Biochemist: The target is a YubB ferredoxin-like domain-containing protein, and the binder is a 74-residue minibinder. How does the starting design sit?

Target: MPNWVEGVVKFRGKYNDLKKFLEEELIEVDMDYTQNPIQSIISNNVTVDEYGDVQGISSSNTWFKTFDRAYIDTEWSCSIYETDDDDNDKFFCANVKSAWDLPIDEIVEVANLYHIDVKGYMFESGMCFERDFEVDRNGNIIKNLDIKHDDYDWDSINPLLGG

Starting design: SESKKRFVRRLLEKVFPDSEEAQEALADYVVEKAARKGLSNEQIYDILQEIYKFAKANGMSDEQTFDLVLAVFN

Predicted structure:
């Protein structure tokens, strides 16, 4: 049974660092149906345009290179945005779907390599667990929580409401 | 600020892709209300994303979505 984990991962850093991350790490994966067995075709034609909008991507075929089996949903927004401090940092927010959890070591690798902060909140609906993580641009793990709710007991409301 | 207004406009373009009127009408409102509530750009992003998701899931018209933005940021 696949453990699909879904959520939001936010990347924060200097504009050029985010641009480099997006252009190098987002890949397009297409299926070559002319092959037997069917093969995947991997390309990286992703660019960030002059407005900070990511081009050359799709919601169903855009994956991360470093985050194994993770892909991005581009339907809502796929752009670099200003933080409240316009002169320092920008942010990119990704709606991510992954076949497995995002291992903290891969998050640290990306944060170090591109000098960007990585913060995320993800959940797996089948097993009712949550991932809450934050790694700074120097590769320091600020938070790495793995919260399981498989012992959630809706019949035992009193322990949760006794507060 | 003009930067926060531009940020909000870019998000409203995603919520109301076919209504520049809605984008313009809500830009100042959202900026003003967000400032009064002390919301960061990240929080504004999160709220508008949830409005977008809810509106799409329920097949809401631009008019209904407009009213939702007004209510949420009030």
């Amino acid at each position: 049974m696949p453990n699909w984990v879904e959520g939001v991962v936010k990347f924060r850093g200097k504009y050029n660092d985010l641009k480099k991350f997006l252009e190098e790490e987002l890949i397009e994966v297409d299926m070559d149906y002319t092959q037997n067995p069917i093969q995947s075709i991997i390309s990286n034609n992703v660019t960030v345009d002059e407005y900070g909008d990511v081009q050359g991507i799709s919601s169903s075929n855009t994956w991360f290179k470093t985050f194994d089996r993770a892909y991005i949903d581009t339907e809502w927004s796929c752009s670099i945005y200003e933080t409240d401090d316009d002169d320092n940092d920008k942010f990119f927010c990704a709606n991510v779907k992954s076949a497995w959890d995002l291992p903290i070591d891969e998050i640290v690798e990306v944060a170090n390599l591109y000098h960007i902060d990585v913060k995320g909140y993800m959940f797996e609906s089948g097993m009712c667990f949550e991932r809450d993580f934050e790694v700074d641009r120097n590769g320091n793990i600020i938070k790495n929580l793995d919260i399981k709710h498989d012992d959630y007991d809706w019949d035992s409301i009193n322990p949760l409401l006794g507060g | 600020s003009e930067s926060k207004k531009r940020f909000v406009r870019r998000l409203l373009e995603k919520v109301f892709p076919d209504s520049e009127e809605a984008q313009e009408a809500l830009a100042d409102y959202v900026v003003e209300k967000a400032a009064r509530k002390g919301l960061s750009n990240e929080q504004i992003y999160d709220i508008l994303q949830e409005i977008y998701k809810f509106a799409k899931a329920n097949g809401m018209s631009d008019e209904q979505t407009f009213d939702l933005v007004l209510a949420v940021f009030n």

Structural biologist: It uses helices 1 and 3. Binder Y45 lies against target W76, Y81, F91 and C93, while binder K14, V15, L48, Q49 and Y52 also surround W76. Binder R6, R10 and N41 make polar contacts around target E82. All structures and binding effects here are model predictions, not experimental findings.

Biochemist: Each step mutates the best design so far. What happens with R10Y and K56F?

Structural biologist: The pair is predicted to weaken binding greatly. Binder R10 forms salt bridges with target D53 and E82, and binder K56 with target E75. Neutral aromatic rings cannot replace those bridges, which may explain the loss, but the variant has no reliable pose to inspect.

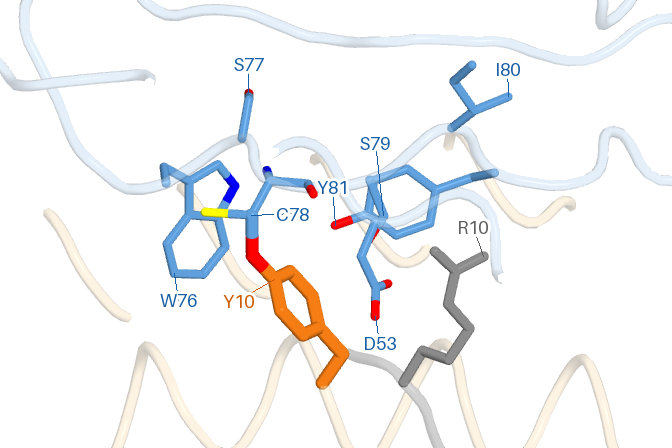
R10Y near target D53, I80 and Y81, with the old side chain gray, the new one orange and target residues blue. Here and below, any dashes link polar atoms that lie close in one sampled model; the text goes by what most predictions agree on, which may be fewer bonds.

Biochemist: What about R10I with V15I?

Structural biologist: That design is far less likely to bind, by the model, and its placement is uncertain. Isoleucine cannot reproduce arginine's salt bridges or its hydrogen bonds to the backbone of target Y51 and I80. V15I, beside target W76, could also contribute.

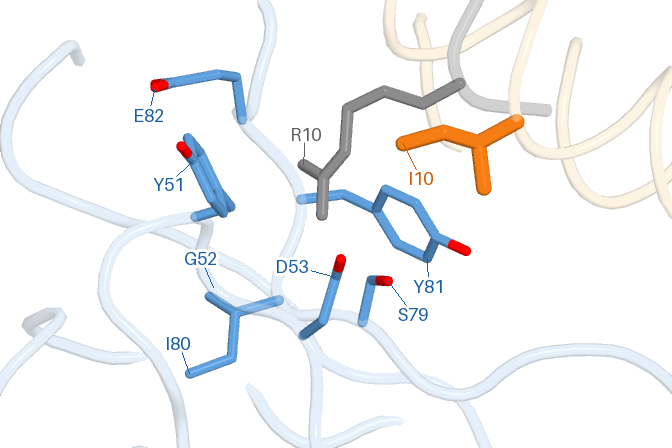
R10I beside target Y51, D53, I80 and E82.

Biochemist: And Y52L alone?

Structural biologist: It is predicted to impair binding. The tyrosine rests against target W76, and a smaller, nonaromatic leucine probably covers that ring less well. No dependable pose is available to check this.

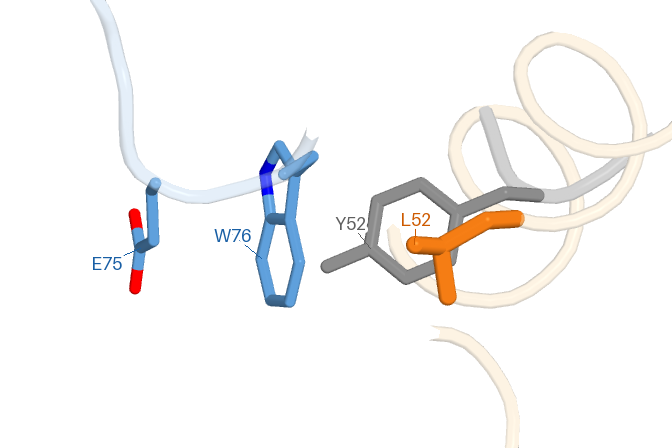
Y52L next to target E75 and W76.

Biochemist: How do F7L and Y52W fare together?

Structural biologist: They are predicted to strengthen binding greatly, and both carry forward. Binder W52 contacts target E75 as well as W76. Binder L7 keeps phenylalanine's contact with target Y81 but loses F91 here, and binder S3 gains target E82. The broader tryptophan ring plausibly helps, although neither mutation is isolated.

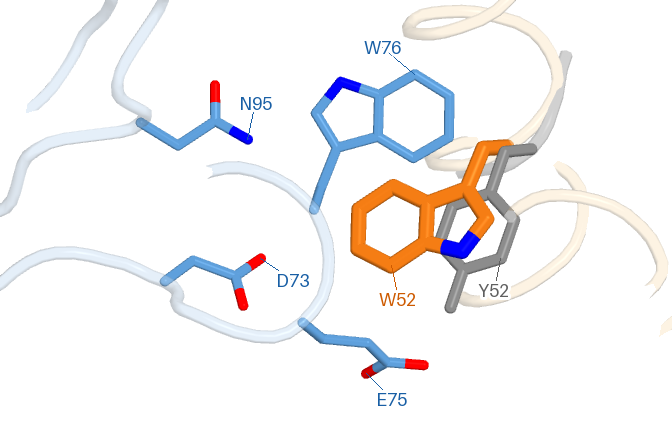
Y52W among target D73, E75, W76 and N95.

Biochemist: What does adding V31A and E63D do?

Structural biologist: The design becomes more likely to bind, by the model, so both stay. These positions, in helices 2 and 4, have no stable contact with the target before or after. Binder E42 stops packing against target K10, but the contacts do not explain the gain.

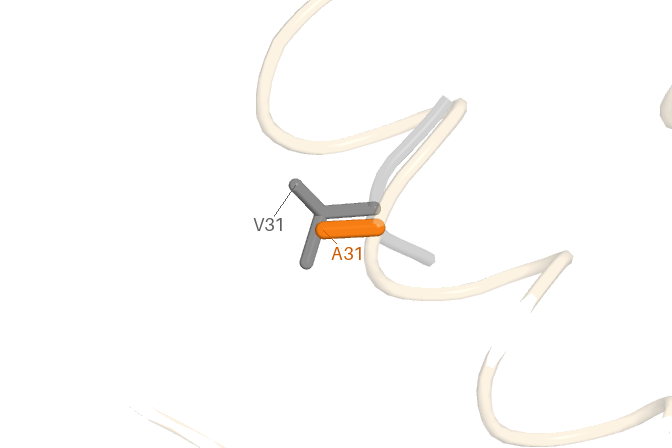
V31A, with no target residue near enough to draw.

Biochemist: And Q49E, in helix 3?

Structural biologist: It is predicted to improve binding and joins the best design so far. Like glutamine, glutamate lies against target W76 and hydrogen-bonds to target N95; its charged group may accept that bond more strongly. Elsewhere, binder S3 and R6 gain packing with target D86 and E82 respectively, and binder R10's bridge to E82 reappears. Binder K56 loses its packing against target E75.

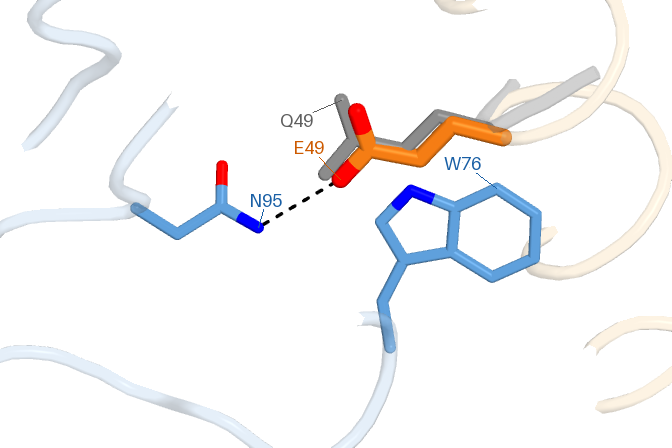
Q49E beside target W76 and N95.

Biochemist: What comes of K53R, a helical turn along?

Structural biologist: Predicted binding is essentially unchanged, so lysine stays. It only grazes target N95, and arginine merely brushes target D73, W76 and N95. The charge is the same and no firm contact forms.

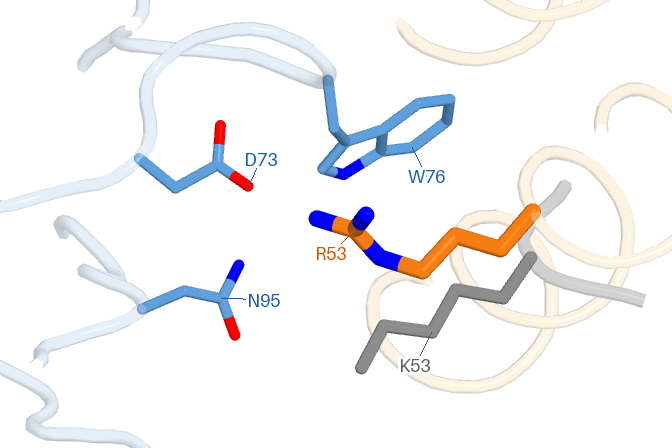
K53R near target D73, W76 and N95.

Biochemist: How about K14M in helix 1?

Structural biologist: This mutation is predicted to impair binding severely. Methionine still touches target W76, but binder S3, R6 and L7 lose packing with target D86, E82 and F91 respectively, the last a contact L7 has by now recovered. Lysine's charge may suit this acidic target, though the local contacts do not explain so large an effect.

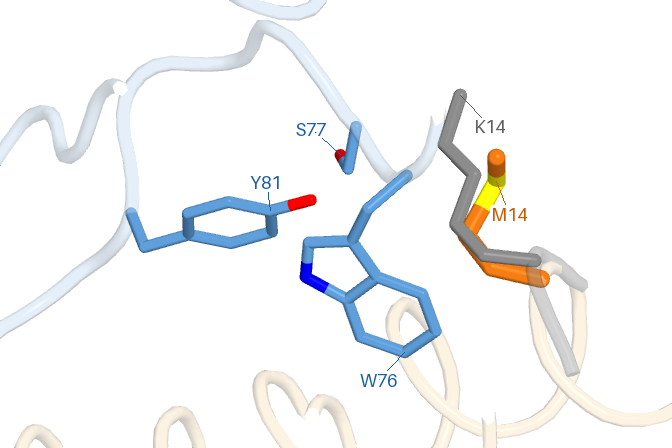
K14M alongside target W76, S77 and Y81.

Biochemist: What does L7K do?

Structural biologist: By the model, it makes the design much less likely to bind. Leucine sits against target Y81 and F91, and putting a charge on that aromatic patch probably costs too much in lost hydration. The variant cannot be placed with confidence.

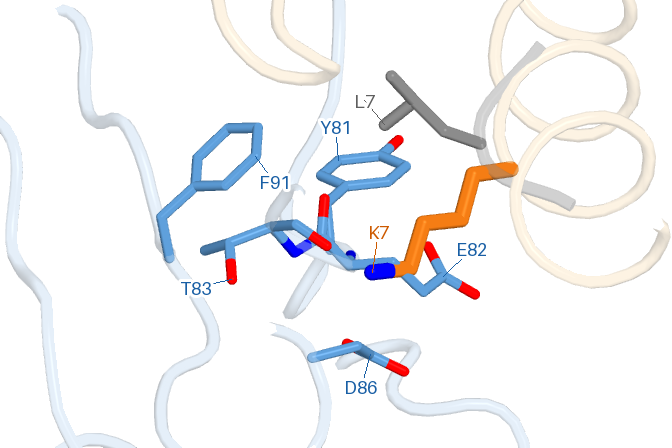
L7K, overlaid on the earlier design's pose, near target Y81, E82 and F91.

Biochemist: And A22K with L48M?

Structural biologist: The design is about as likely to bind as before, by the model, and neither is kept. Position 22, in helix 2, makes no lasting target contact, while methionine at 48 meets target W76 as leucine does. Binder E42 gains a salt bridge with target K10, perhaps offsetting contacts that binder S3, R6 and R10 lose with target D86 and E82.

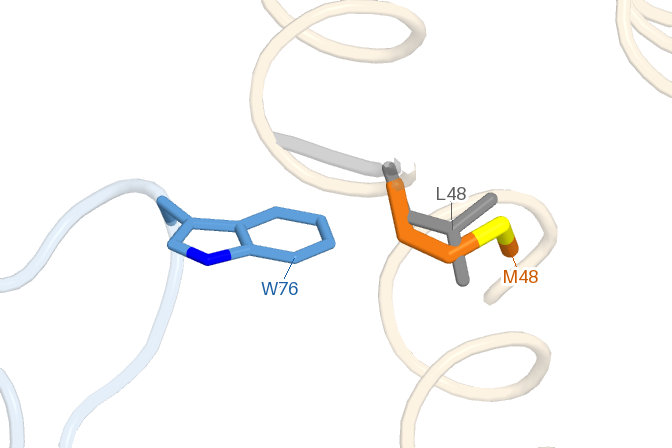
L48M next to target W76.

Biochemist: What happens with E49T?

Structural biologist: Binding is predicted to weaken. Threonine still lies against target W76 and now hydrogen-bonds to it, but the bond to target N95 disappears. The shifts elsewhere match those of the previous, neutral step, so the likelier cause is losing glutamate's reach and charge.

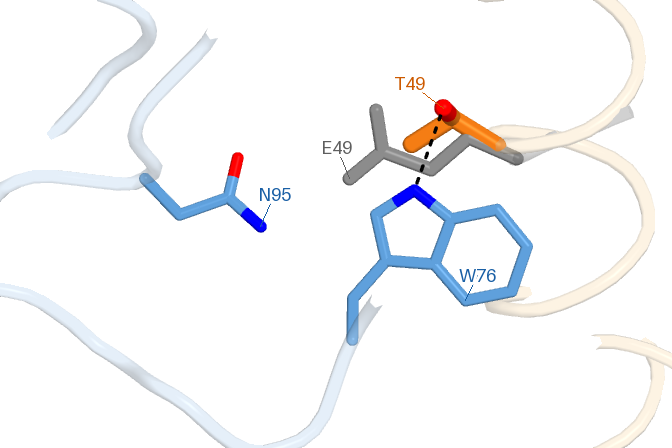
E49T beside target W76 and N95.

Biochemist: How does the step with L11I and E42K turn out?

Structural biologist: It is predicted to impair binding sharply, leaving no trustworthy pose. Binder L11 contacts target W76 and Y81, and isoleucine's branching may fit them poorly. Binder E42 touches target F91, near target K10, R12 and K119, which could repel a lysine. Either mutation could be responsible.

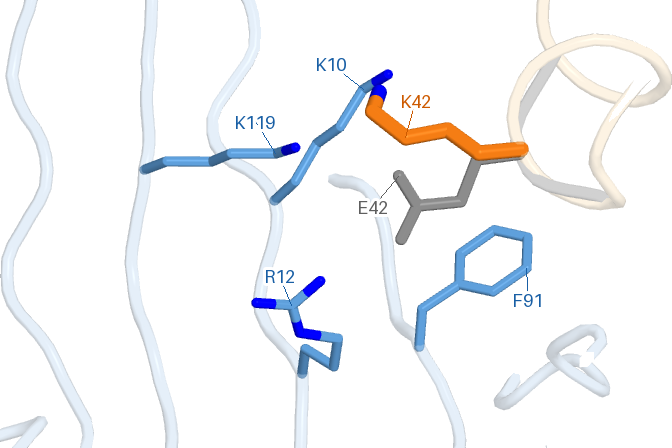
E42K, overlaid on the earlier design's pose, with target K10, R12, F91 and K119.

Biochemist: And E42Q by itself?

Structural biologist: That variant is less likely to bind, by the model. Glutamine has nearly the same shape and keeps the contact with target F91. This suggests that negative charge matters beside the target's basic residues, even without a persistent salt bridge.

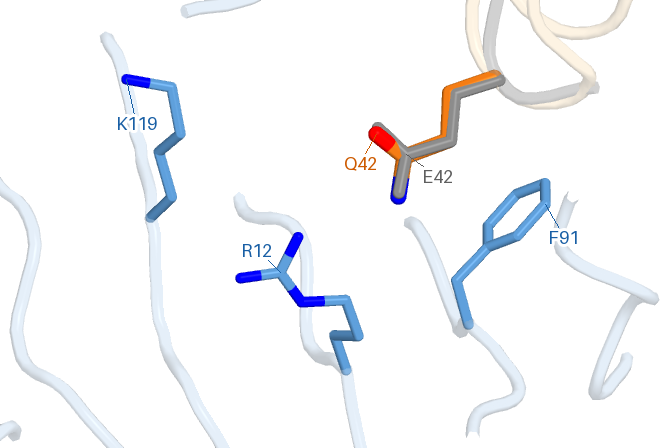
E42Q near target R12, F91 and K119.

Biochemist: What about D18N together with K53R?

Structural biologist: Predicted binding stays about level, and neither carries forward. Binder position 18 is in a loop and makes no regular target contact with either side chain. Arginine at 53 again only skims target D73, W76 and N95.

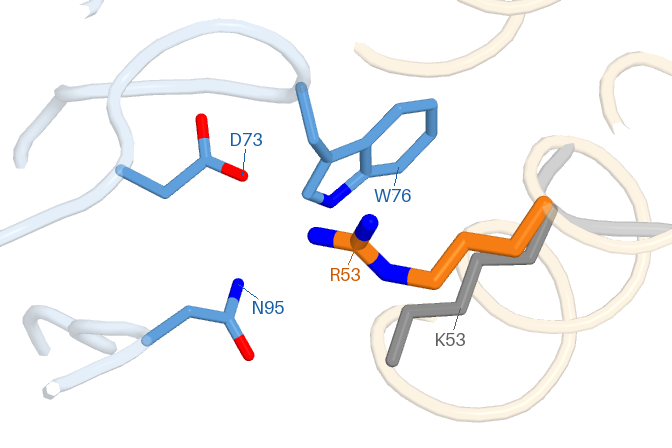
K53R with target D73, W76 and N95 nearby.

Biochemist: What is the effect of S3K and D46A?

Structural biologist: Together they are predicted to weaken binding. Alanine removes binder D46's salt bridge with target K10. Lysine at 3 keeps touching target E82, loses D86 and hydrogen-bonds to the target backbone at D85 instead of T83. Binder R6 and R10 also lose contacts with E82. The missing bridge to K10 is a plausible cost, but the two effects cannot be separated.

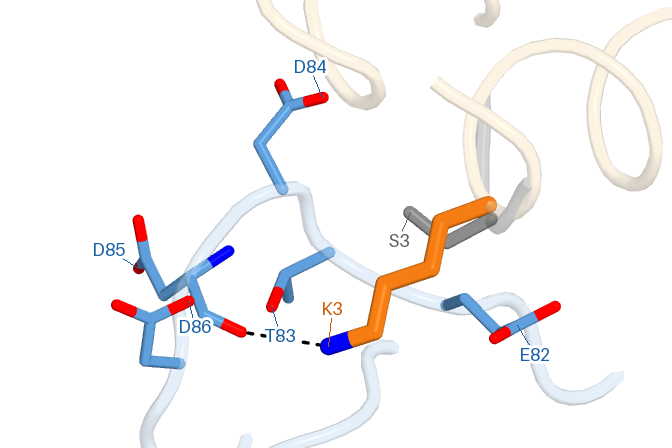
S3K along the target loop from E82 to D86.

Biochemist: And R6K with R10Y?

Structural biologist: The design is far less likely to bind, by the model, and has no well-defined pose. Both arginines form salt bridges with target E82. Lysine keeps the charge at 6, whereas tyrosine gives up the group that links position 10 to target D53 and the target backbone. That makes R10Y the stronger suspect, though it is not isolated.

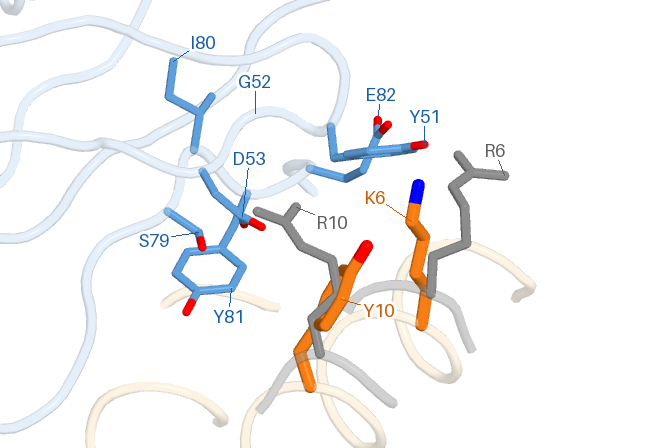
R10Y and R6K near target Y51, D53, Y81 and E82.

Biochemist: How do E49Q and W52F fare?

Structural biologist: They are predicted to weaken binding substantially. Both positions slip to glancing contact with target W76. Position 49 loses its hydrogen bond to target N95, which bonds to binder K53 instead, and position 52 loses target E75. Binder S3 and L7 shed contacts too. E49Q undoes an earlier gain, and the smaller ring at 52 probably adds to the cost.

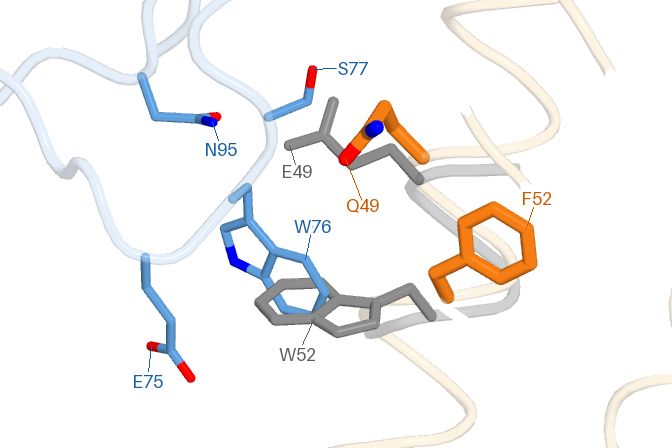
E49Q and W52F beside target E75, W76, S77 and N95.

Biochemist: What about L7F and R10S?

Structural biologist: This step is predicted to impair binding heavily. Phenylalanine contacts target Y81 and F91 just as leucine does. Serine, however, scarcely reaches Y81 and makes none of arginine's salt bridges or hydrogen bonds to the target backbone. Binder S3 also loses its hold, although binder E42 bridges to target K10. The contacts point mainly to R10S.

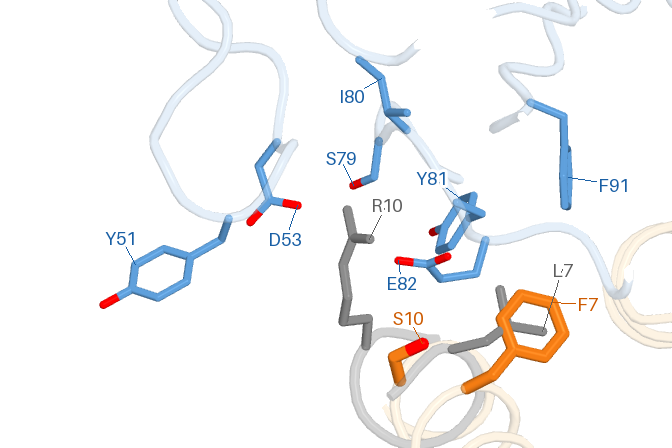
R10S and L7F among target D53, Y81, E82 and F91.

Biochemist: And R6K with L11F?

Structural biologist: By the model, that design is much less likely to bind. Lysine at 6 leaves target E82 for target D53, Y81 and the backbone of Y51. Phenylalanine at 11 keeps target W76 but loses Y81. Binder S3 and L7 lose contacts, while binder R10, N41 and E49 gain some. The bulkier ring may displace helix 1, but either mutation could drive the rearrangement.

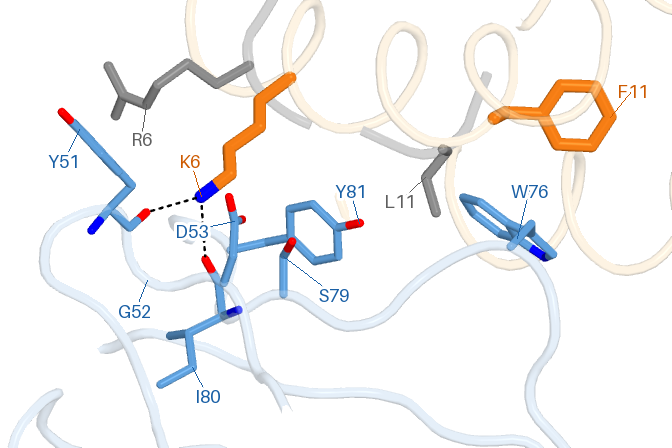
R6K and L11F near target Y51, D53, W76 and Y81, with the old binder overlaid on the new pose.

Biochemist: Which design is best overall?

Structural biologist: The one carrying F7L, V31A, Q49E, Y52W and E63D. It is far more likely to bind than the start, by the model, and its interface is predicted with confidence.

Final design: SESKKRLVRRLLEKVFPDSEEAQEALADYVAEKAARKGLSNEQIYDILEEIWKFAKANGMSDDQTFDLVLAVFN

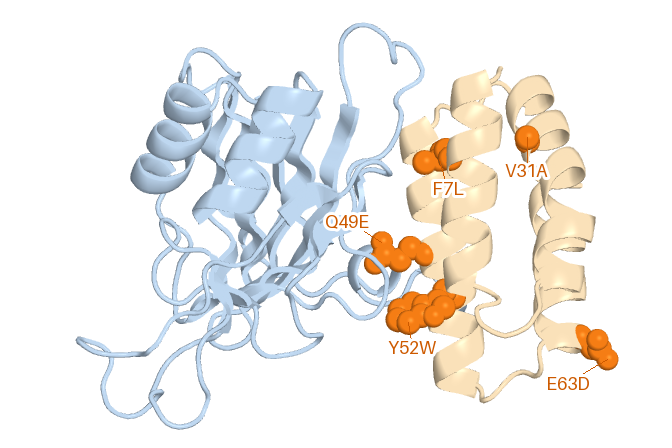
The whole final complex, with the target pale blue, the binder pale orange and side chains that differ from the start as orange spheres.

Biochemist: So what does this target want from a binder?

Structural biologist: The predictions favor close nonpolar packing around target W76, Y81 and F91. On the binder, that means leucines at 7 and 11, leucine or methionine at 48, and a large aromatic at 52, preferably tryptophan. Binder Y45 sits in that patch and binder N41 hydrogen-bonds to the target backbone from E82 to D84, though neither is varied.

Around this core, they favor matched charges. Binder R10 reaches target D53, E82 and the nearby backbone, binder R6 pairs with E82, and lysine is preferred to methionine at 14. Acidic binder residues at 42 and 46 suit the region around target K10, and binder E49 reaches target N95.

The predictions argue against lysine at 7, a smaller side chain at 52, and removing the charge at 14, 42 or 49. They also discourage replacing binder R10: every variant lacking it is predicted to bind far more weakly, although each carries a second mutation.